Nanobody substitutions against the Toprim domain of PH1700

The target is the Toprim domain of UPF0292 protein PH1700 from Pyrococcus horikoshii.

Target sequence: EGAIIVEGARDEASLRKLGVRAEIIKLSRLPLPEVALIASEYDEVMILTDLDRKGEELARKLAWYLEGYGCKVDTETRREL

Starting nanobody, numbered sequentially rather than by an antibody scheme: EVQLLESGGGEVQPGGSLRLSCAASGFTFSTNPMSWYRQAPGKQREWVSVILDSGRTKYAESVKGRFTISRDNAKNTLYLQMSSLRAEDTAVYYCAKDEVRSYYDMYRYWGQGTLVTVKP

All structures and binding changes here are computational predictions, not measurements.

Is the variant with P33A and K58R a stronger or weaker binder than the starting design, our first incumbent?

Prediction: Neither, about on par with it. In CDR1, the binder's Pro33 rests against the target's own Pro33, whereas alanine finds no lasting partner. In CDR2, Arg58 keeps the lysine's packing on target Leu37 and Ser40 and its salt bridge to Glu41, and adds hydrogen bonds to Ser40. A loss and a gain may be cancelling out. Neither substitution is kept.

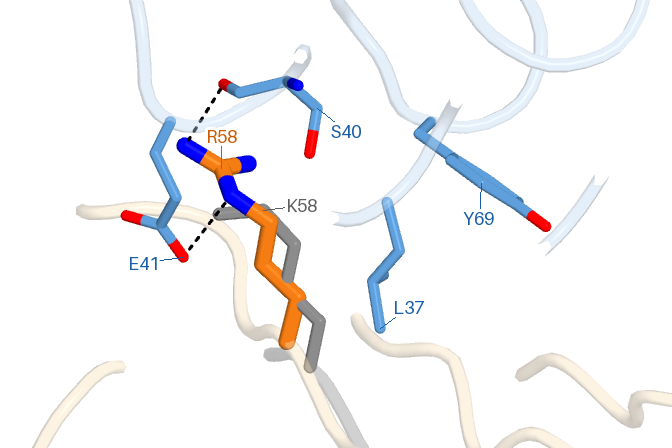
K58R beside target Leu37, Ser40, Glu41 and Tyr69, with the old side chain in gray, the new one in orange and target residues in blue. Dashes in these pictures mark polar contacts in a single prediction; a bond that most other predictions lack is treated as absent in the text.

How would R108V change the interaction with the target?

Prediction: It would weaken it greatly. Arg108 in CDR3 lies against target Trp64, and with valine there the nanobody cannot be placed reliably. A short, branched side chain probably cannot reach the indole ring as arginine does. Arg108 stays.

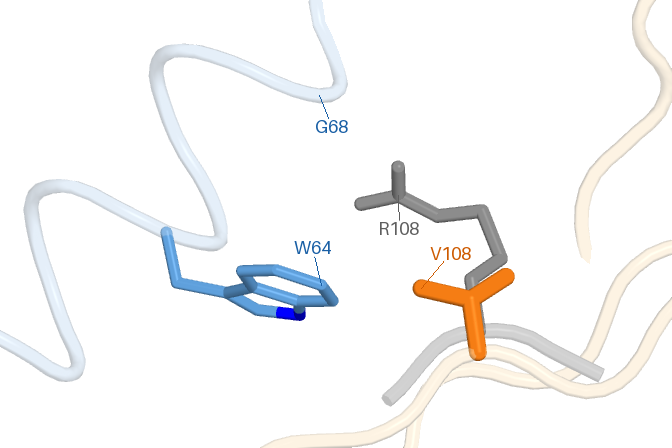
R108V laid onto the incumbent's pose, with target Trp64 and Gly68.

What change in predicted affinity results from V100Y?

Prediction: Affinity falls. Val100 in CDR3 packs against target Lys61 and Tyr65. Tyrosine still touches Lys61 but trades Tyr65 for Glu57, further along the helix. The larger ring may not fit where valine sits, costing a nonpolar contact. The incumbent keeps valine.

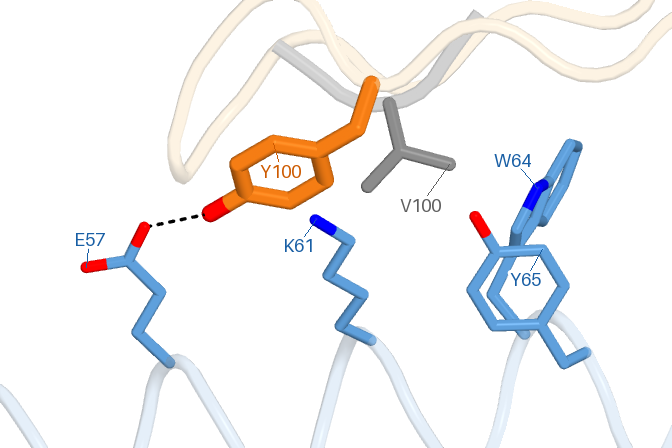
V100Y with target Glu57, Lys61, Trp64 and Tyr65.

Does D98S weaken or strengthen binding to the target?

Prediction: It weakens binding. Asp98 in CDR3 both leans on target Trp64 and forms a hydrogen bond with it. Serine is polar too, but shorter and uncharged, so it may be a poorer partner for the tryptophan. The variant's placement is too uncertain to confirm this, and it is dropped.

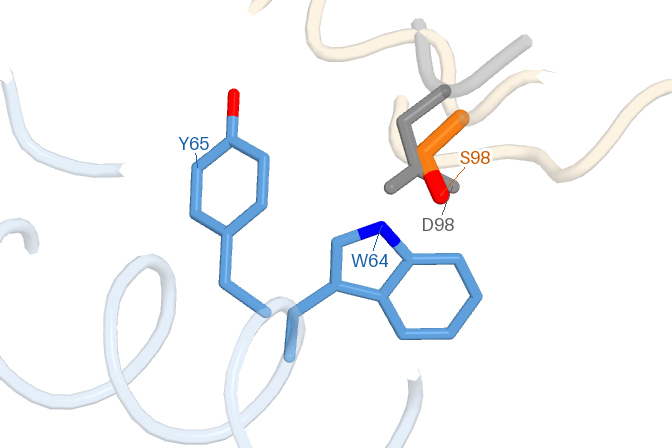
D98S with target Trp64 and Tyr65.

Is the V50G variant a stronger or weaker binder than the incumbent?

Prediction: Weaker. Val50 in CDR2 sits against target Tyr69, as does the binder's framework residue Trp47. Glycine removes the side chain, plausibly leaving a gap beside that ring and loosening the backbone. No dependable binding arrangement emerges, and Val50 is retained.

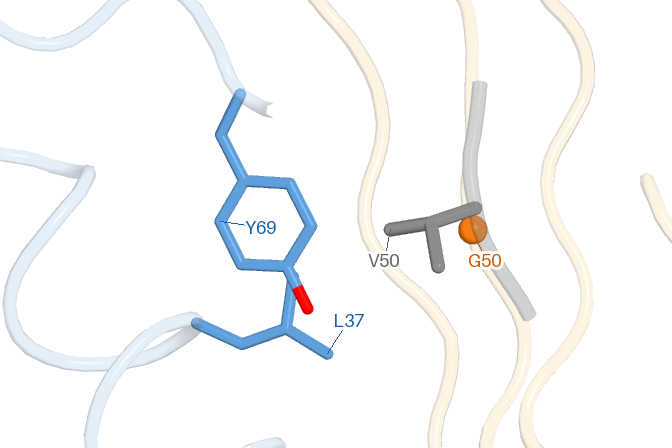
V50G with target Leu37 and Tyr69.

How would D98L change the interaction with the target?

Prediction: It would weaken it sharply. Leucine offers nonpolar surface, but its side chain cannot make the hydrogen bond that binder Asp98 makes with target Trp64, and the model settles on no clear complex. Taken with the serine result, this suggests that both aspartate's shape and its polar end matter. The incumbent stands.

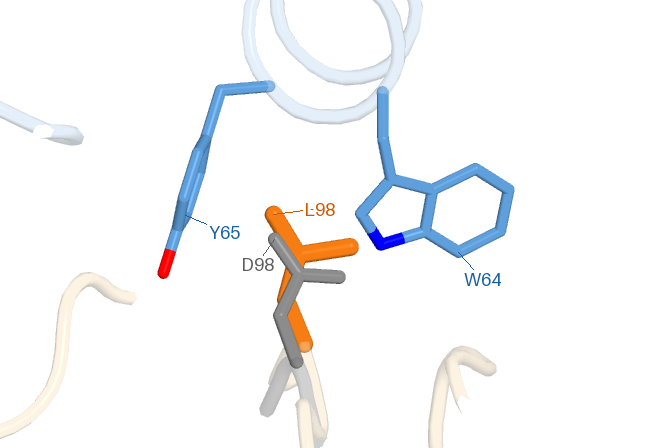
D98L with target Trp64 and Tyr65.

What happens to predicted affinity with K58I and D98I together?

Prediction: It falls steeply. Isoleucine can supply neither the salt bridge from binder Lys58 to target Glu41 nor the hydrogen bond from binder Asp98 to target Trp64. The variant has no trustworthy pose, and the blame cannot be divided, although the earlier results at position 98 suggest that D98I could account for much of it. Both are discarded.

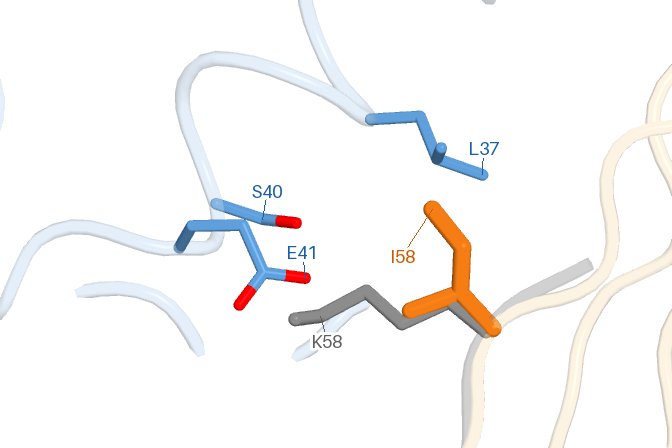
K58I laid onto the incumbent's pose, with target Leu37, Ser40 and Glu41.

Does the pair V100P and Y103L weaken or strengthen binding to the target?

Prediction: Neither; it is steady. In CDR3, Pro100 meets target Trp64 in place of the valine's partners, Lys61 and Tyr65. Leu103 keeps the tyrosine's contact with target Glu57 and picks up Lys61, but loses the packing and backbone hydrogen bond with Arg60. Binder Lys58 also gains a hydrogen bond to target Ser40. Contacts seem to be reshuffled without net benefit, and the pair is not adopted.

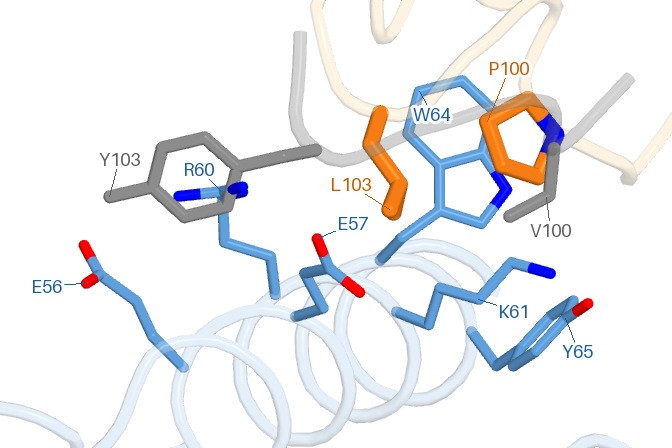
Y103L and V100P with target Glu57, Arg60, Lys61, Trp64 and Tyr65.

Is the variant with V100P alone a stronger or weaker binder than the incumbent?

Prediction: Neither, roughly level with it. Binder Pro100 again exchanges target Lys61 and Tyr65 for Trp64. Proline and valine are both compact and nonpolar, which may be why this position accepts them more readily than tyrosine. The result also implies that Y103L made little difference alongside proline. Val100 stays.

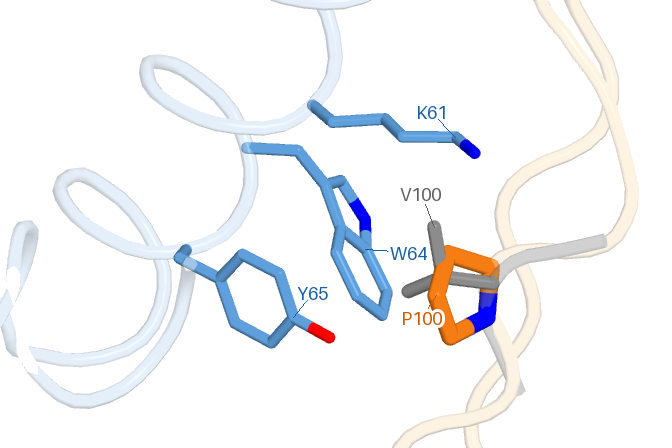
V100P with target Lys61, Trp64 and Tyr65.

How would S102Q change the interaction with the target?

Prediction: It likely wouldn't change it. Ser102 in CDR3 only grazes target Glu57 and Lys61, and glutamine just brushes Glu57. Nearby, binder Tyr104 comes to rest on target Arg60, with no evident benefit. Position 102 appears peripheral, and serine is kept.

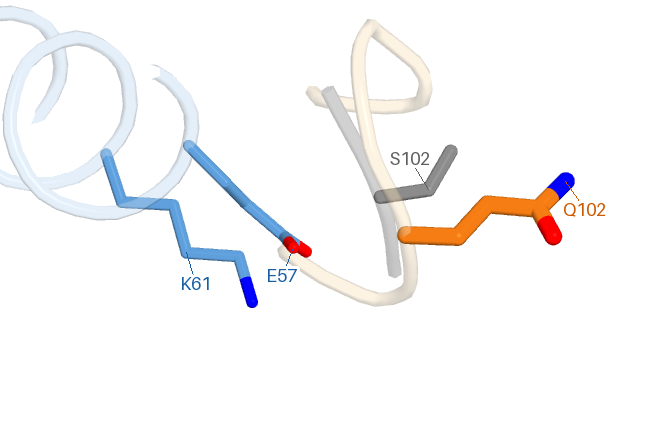
S102Q with target Glu57 and Lys61.

What change in predicted affinity results from Y103A?

Prediction: Affinity rises. Despite losing the ring, this CDR3 position keeps its packing on target Glu57 and Arg60 and its backbone hydrogen bond to Arg60, and it now reaches Lys61. Binder Tyr104 also settles against Arg60, though that contact brought no gain with S102Q. A small side chain may let the loop sit closer to the helix, touching Lys61 without giving up Arg60 as leucine did. The Y103A variant becomes the incumbent.

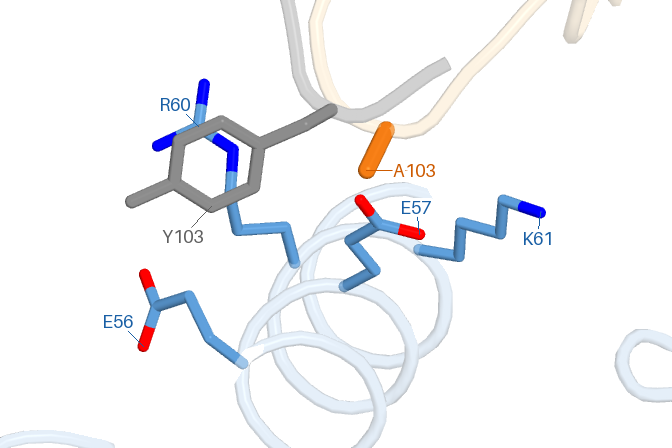
Y103A with target Glu56, Glu57, Arg60 and Lys61.

Does K58R on its own weaken or strengthen the incumbent's binding?

Prediction: It strengthens binding. Binder Arg58 preserves the salt bridge to target Glu41 and packs along Leu37, Ser40 and Glu41. It adds hydrogen bonds to the Ser40 side chain and to the backbone of Ser40 and Tyr69, plausibly because its broad guanidinium group can serve more partners than lysine's amine. Elsewhere, binder Arg56 gains target Ile38 and binder Val100 gains target Trp64, while binder Met106 loses target Arg60. P33A may have masked this benefit earlier, although that variant also lacked Y103A. K58R is carried forward.

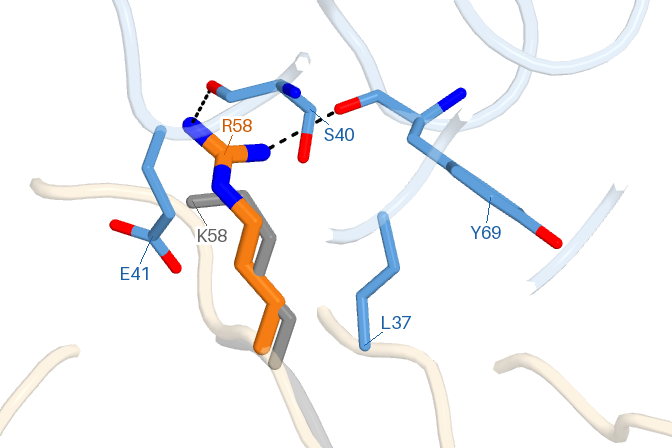
K58R with target Leu37, Ser40, Glu41 and Tyr69.

Is the variant with F29V and P33L a stronger or weaker binder than the incumbent?

Prediction: Stronger. Both positions lie in CDR1, and residue 29 has no consistent target contact before or after. Binder Leu33 leaves the proline's partner, target Pro33, for the rings of Tyr65 and Tyr69. Binder Asp98 shows its hydrogen bond to target Trp64 again but loses contact with Tyr65, and binder Met106 regains target Arg60. The links from binder Arg56 to target Ile38 and from binder Arg58 to the target Tyr69 backbone disappear. Leucine's nonpolar packing is a plausible source of the gain, but no variant separates it from an indirect effect of F29V. Both join the incumbent.

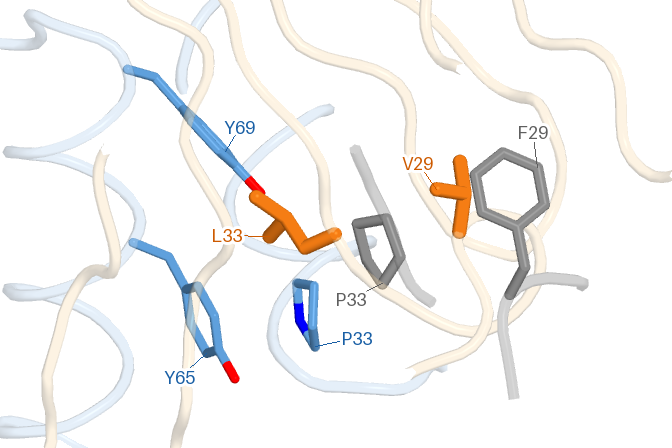
P33L and F29V with target Pro33, Tyr65 and Tyr69.

How would V100K together with Y107P change the interaction with the target?

Prediction: They would weaken it severely. Lysine puts a long, positive side chain where binder Val100 meets target Tyr65 and the likewise positive Lys61. Binder Tyr107 only skims target Trp64, but proline there could distort CDR3. Either could be responsible, and there is no reliable modelled complex to inspect. Neither is kept.

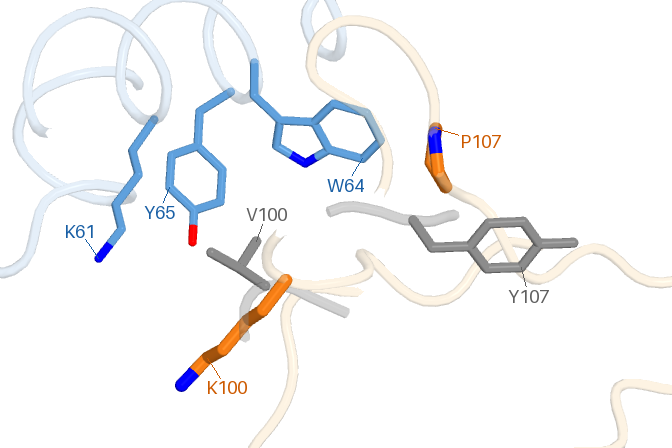
V100K and Y107P laid onto the incumbent's pose, with target Lys61, Trp64 and Tyr65.

What happens to predicted affinity with R58L and A103D together?

Prediction: It falls a long way. Binder Leu58 touches target Glu34 and Leu37 but lacks the arginine's hydrogen bond to Ser40 and salt bridge to Glu41. Binder Asp103 gains a salt bridge to target Arg60, yet brings its negative charge close to Glu57. Binder Leu33 and Val50 also lose target Tyr65 and Tyr69, respectively. New contacts, including a hydrogen bond from binder Tyr104 to target Arg60, apparently do not compensate. The loss cannot be assigned to one substitution, and the incumbent stands.

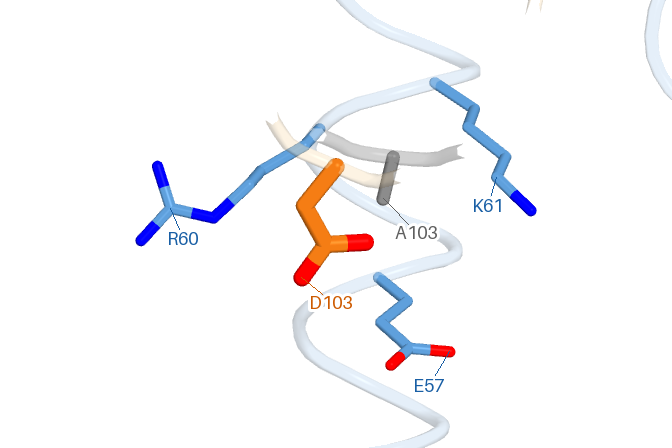
A103D with target Glu57, Arg60 and Lys61.

Does L52Y weaken or strengthen binding to the target?

Prediction: It weakens binding greatly. Leu52 in CDR2 nestles against target Pro33, Glu34 and Leu37, and tyrosine loses Leu37. Binder Leu33 shifts from target Tyr65 to target Pro33, and binder Val50 comes off target Tyr69, although binder Trp47 and Val100 gain target Leu37 and Trp64, respectively. The bulkier ring seems to nudge the nanobody out of its fit against the tyrosines. Leu52 stays.

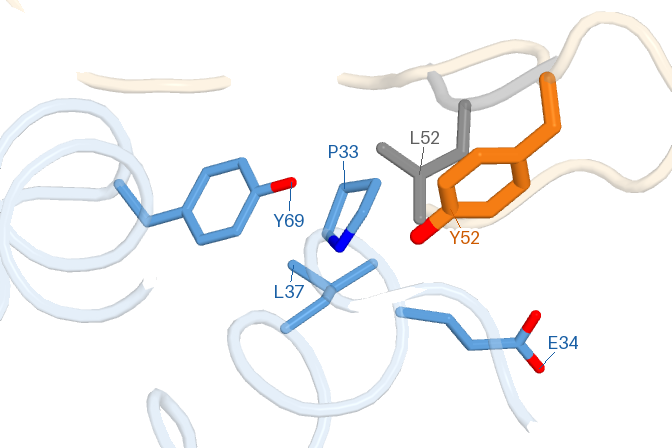
L52Y with target Pro33, Glu34, Leu37 and Tyr69.

Is the R56L variant a stronger or weaker binder than the incumbent?

Prediction: Neither, about equal to it. Arg56 in CDR2 forms a salt bridge with target Glu34 and lies against Leu37, while leucine simply packs against both. The charge pair may contribute little, or the new packing may make up for it. The incumbent is unchanged.

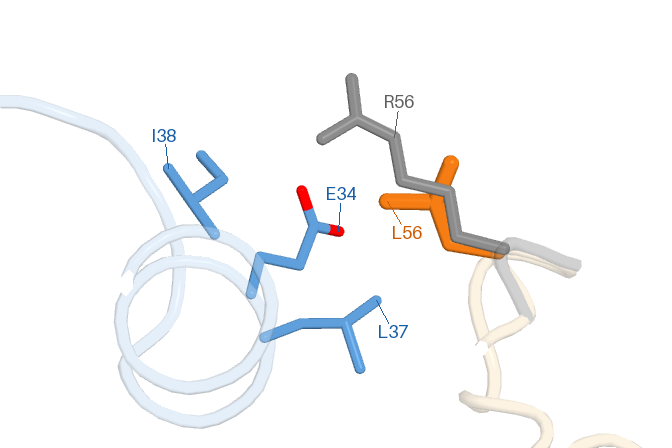
R56L with target Glu34, Leu37 and Ile38.

The best design overall carries F29V, P33L, K58R and Y103A. It is predicted to bind far better than the starting nanobody, with moderate confidence in its modelled interface.

Final sequence: EVQLLESGGGEVQPGGSLRLSCAASGFTVSTNLMSWYRQAPGKQREWVSVILDSGRTRYAESVKGRFTISRDNAKNTLYLQMSSLRAEDTAVYYCAKDEVRSAYDMYRYWGQGTLVTVKP

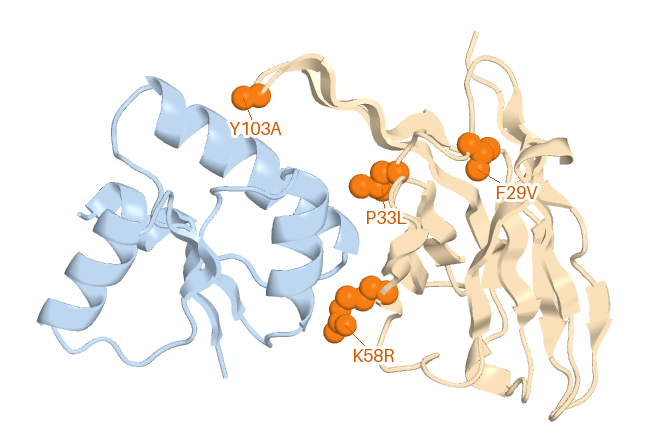
The whole final complex, with the target in pale blue, the binder in pale orange and the side chains changed by F29V, P33L, K58R and Y103A as orange spheres.

The predictions favor a binder that grips the target's helical patch of Trp64, Tyr65 and Tyr69. Against Trp64, they favor keeping the binder's hydrogen-bonding Asp98 and long Arg108. Against the tyrosines, they favor nonpolar binder side chains: valine at 50, a compact valine or proline at 100, and leucine at 33, whose benefit is seen only together with Val29. Framework residues Tyr37 and Trp47 adjoin this patch but are untested.

On the target helix bearing Leu37, Ser40 and Glu41, the predictions favor leucine at binder position 52 and arginine at 58, which combines a salt bridge with hydrogen bonding. Beside target Glu57, Arg60 and Lys61, they favor a small alanine at binder position 103. There is some freedom at binder positions 56 and 102, which accept leucine and glutamine, respectively.

The predictions argue against bulky tyrosine at binder position 52 or 100, cutting back Val50 or Arg108, and replacing Asp98 with serine or leucine. Nonpolar residues at 58, isoleucine at 98, lysine at 100, aspartate at 103 and proline at 107 also call for caution, though each appears only in a pair of substitutions.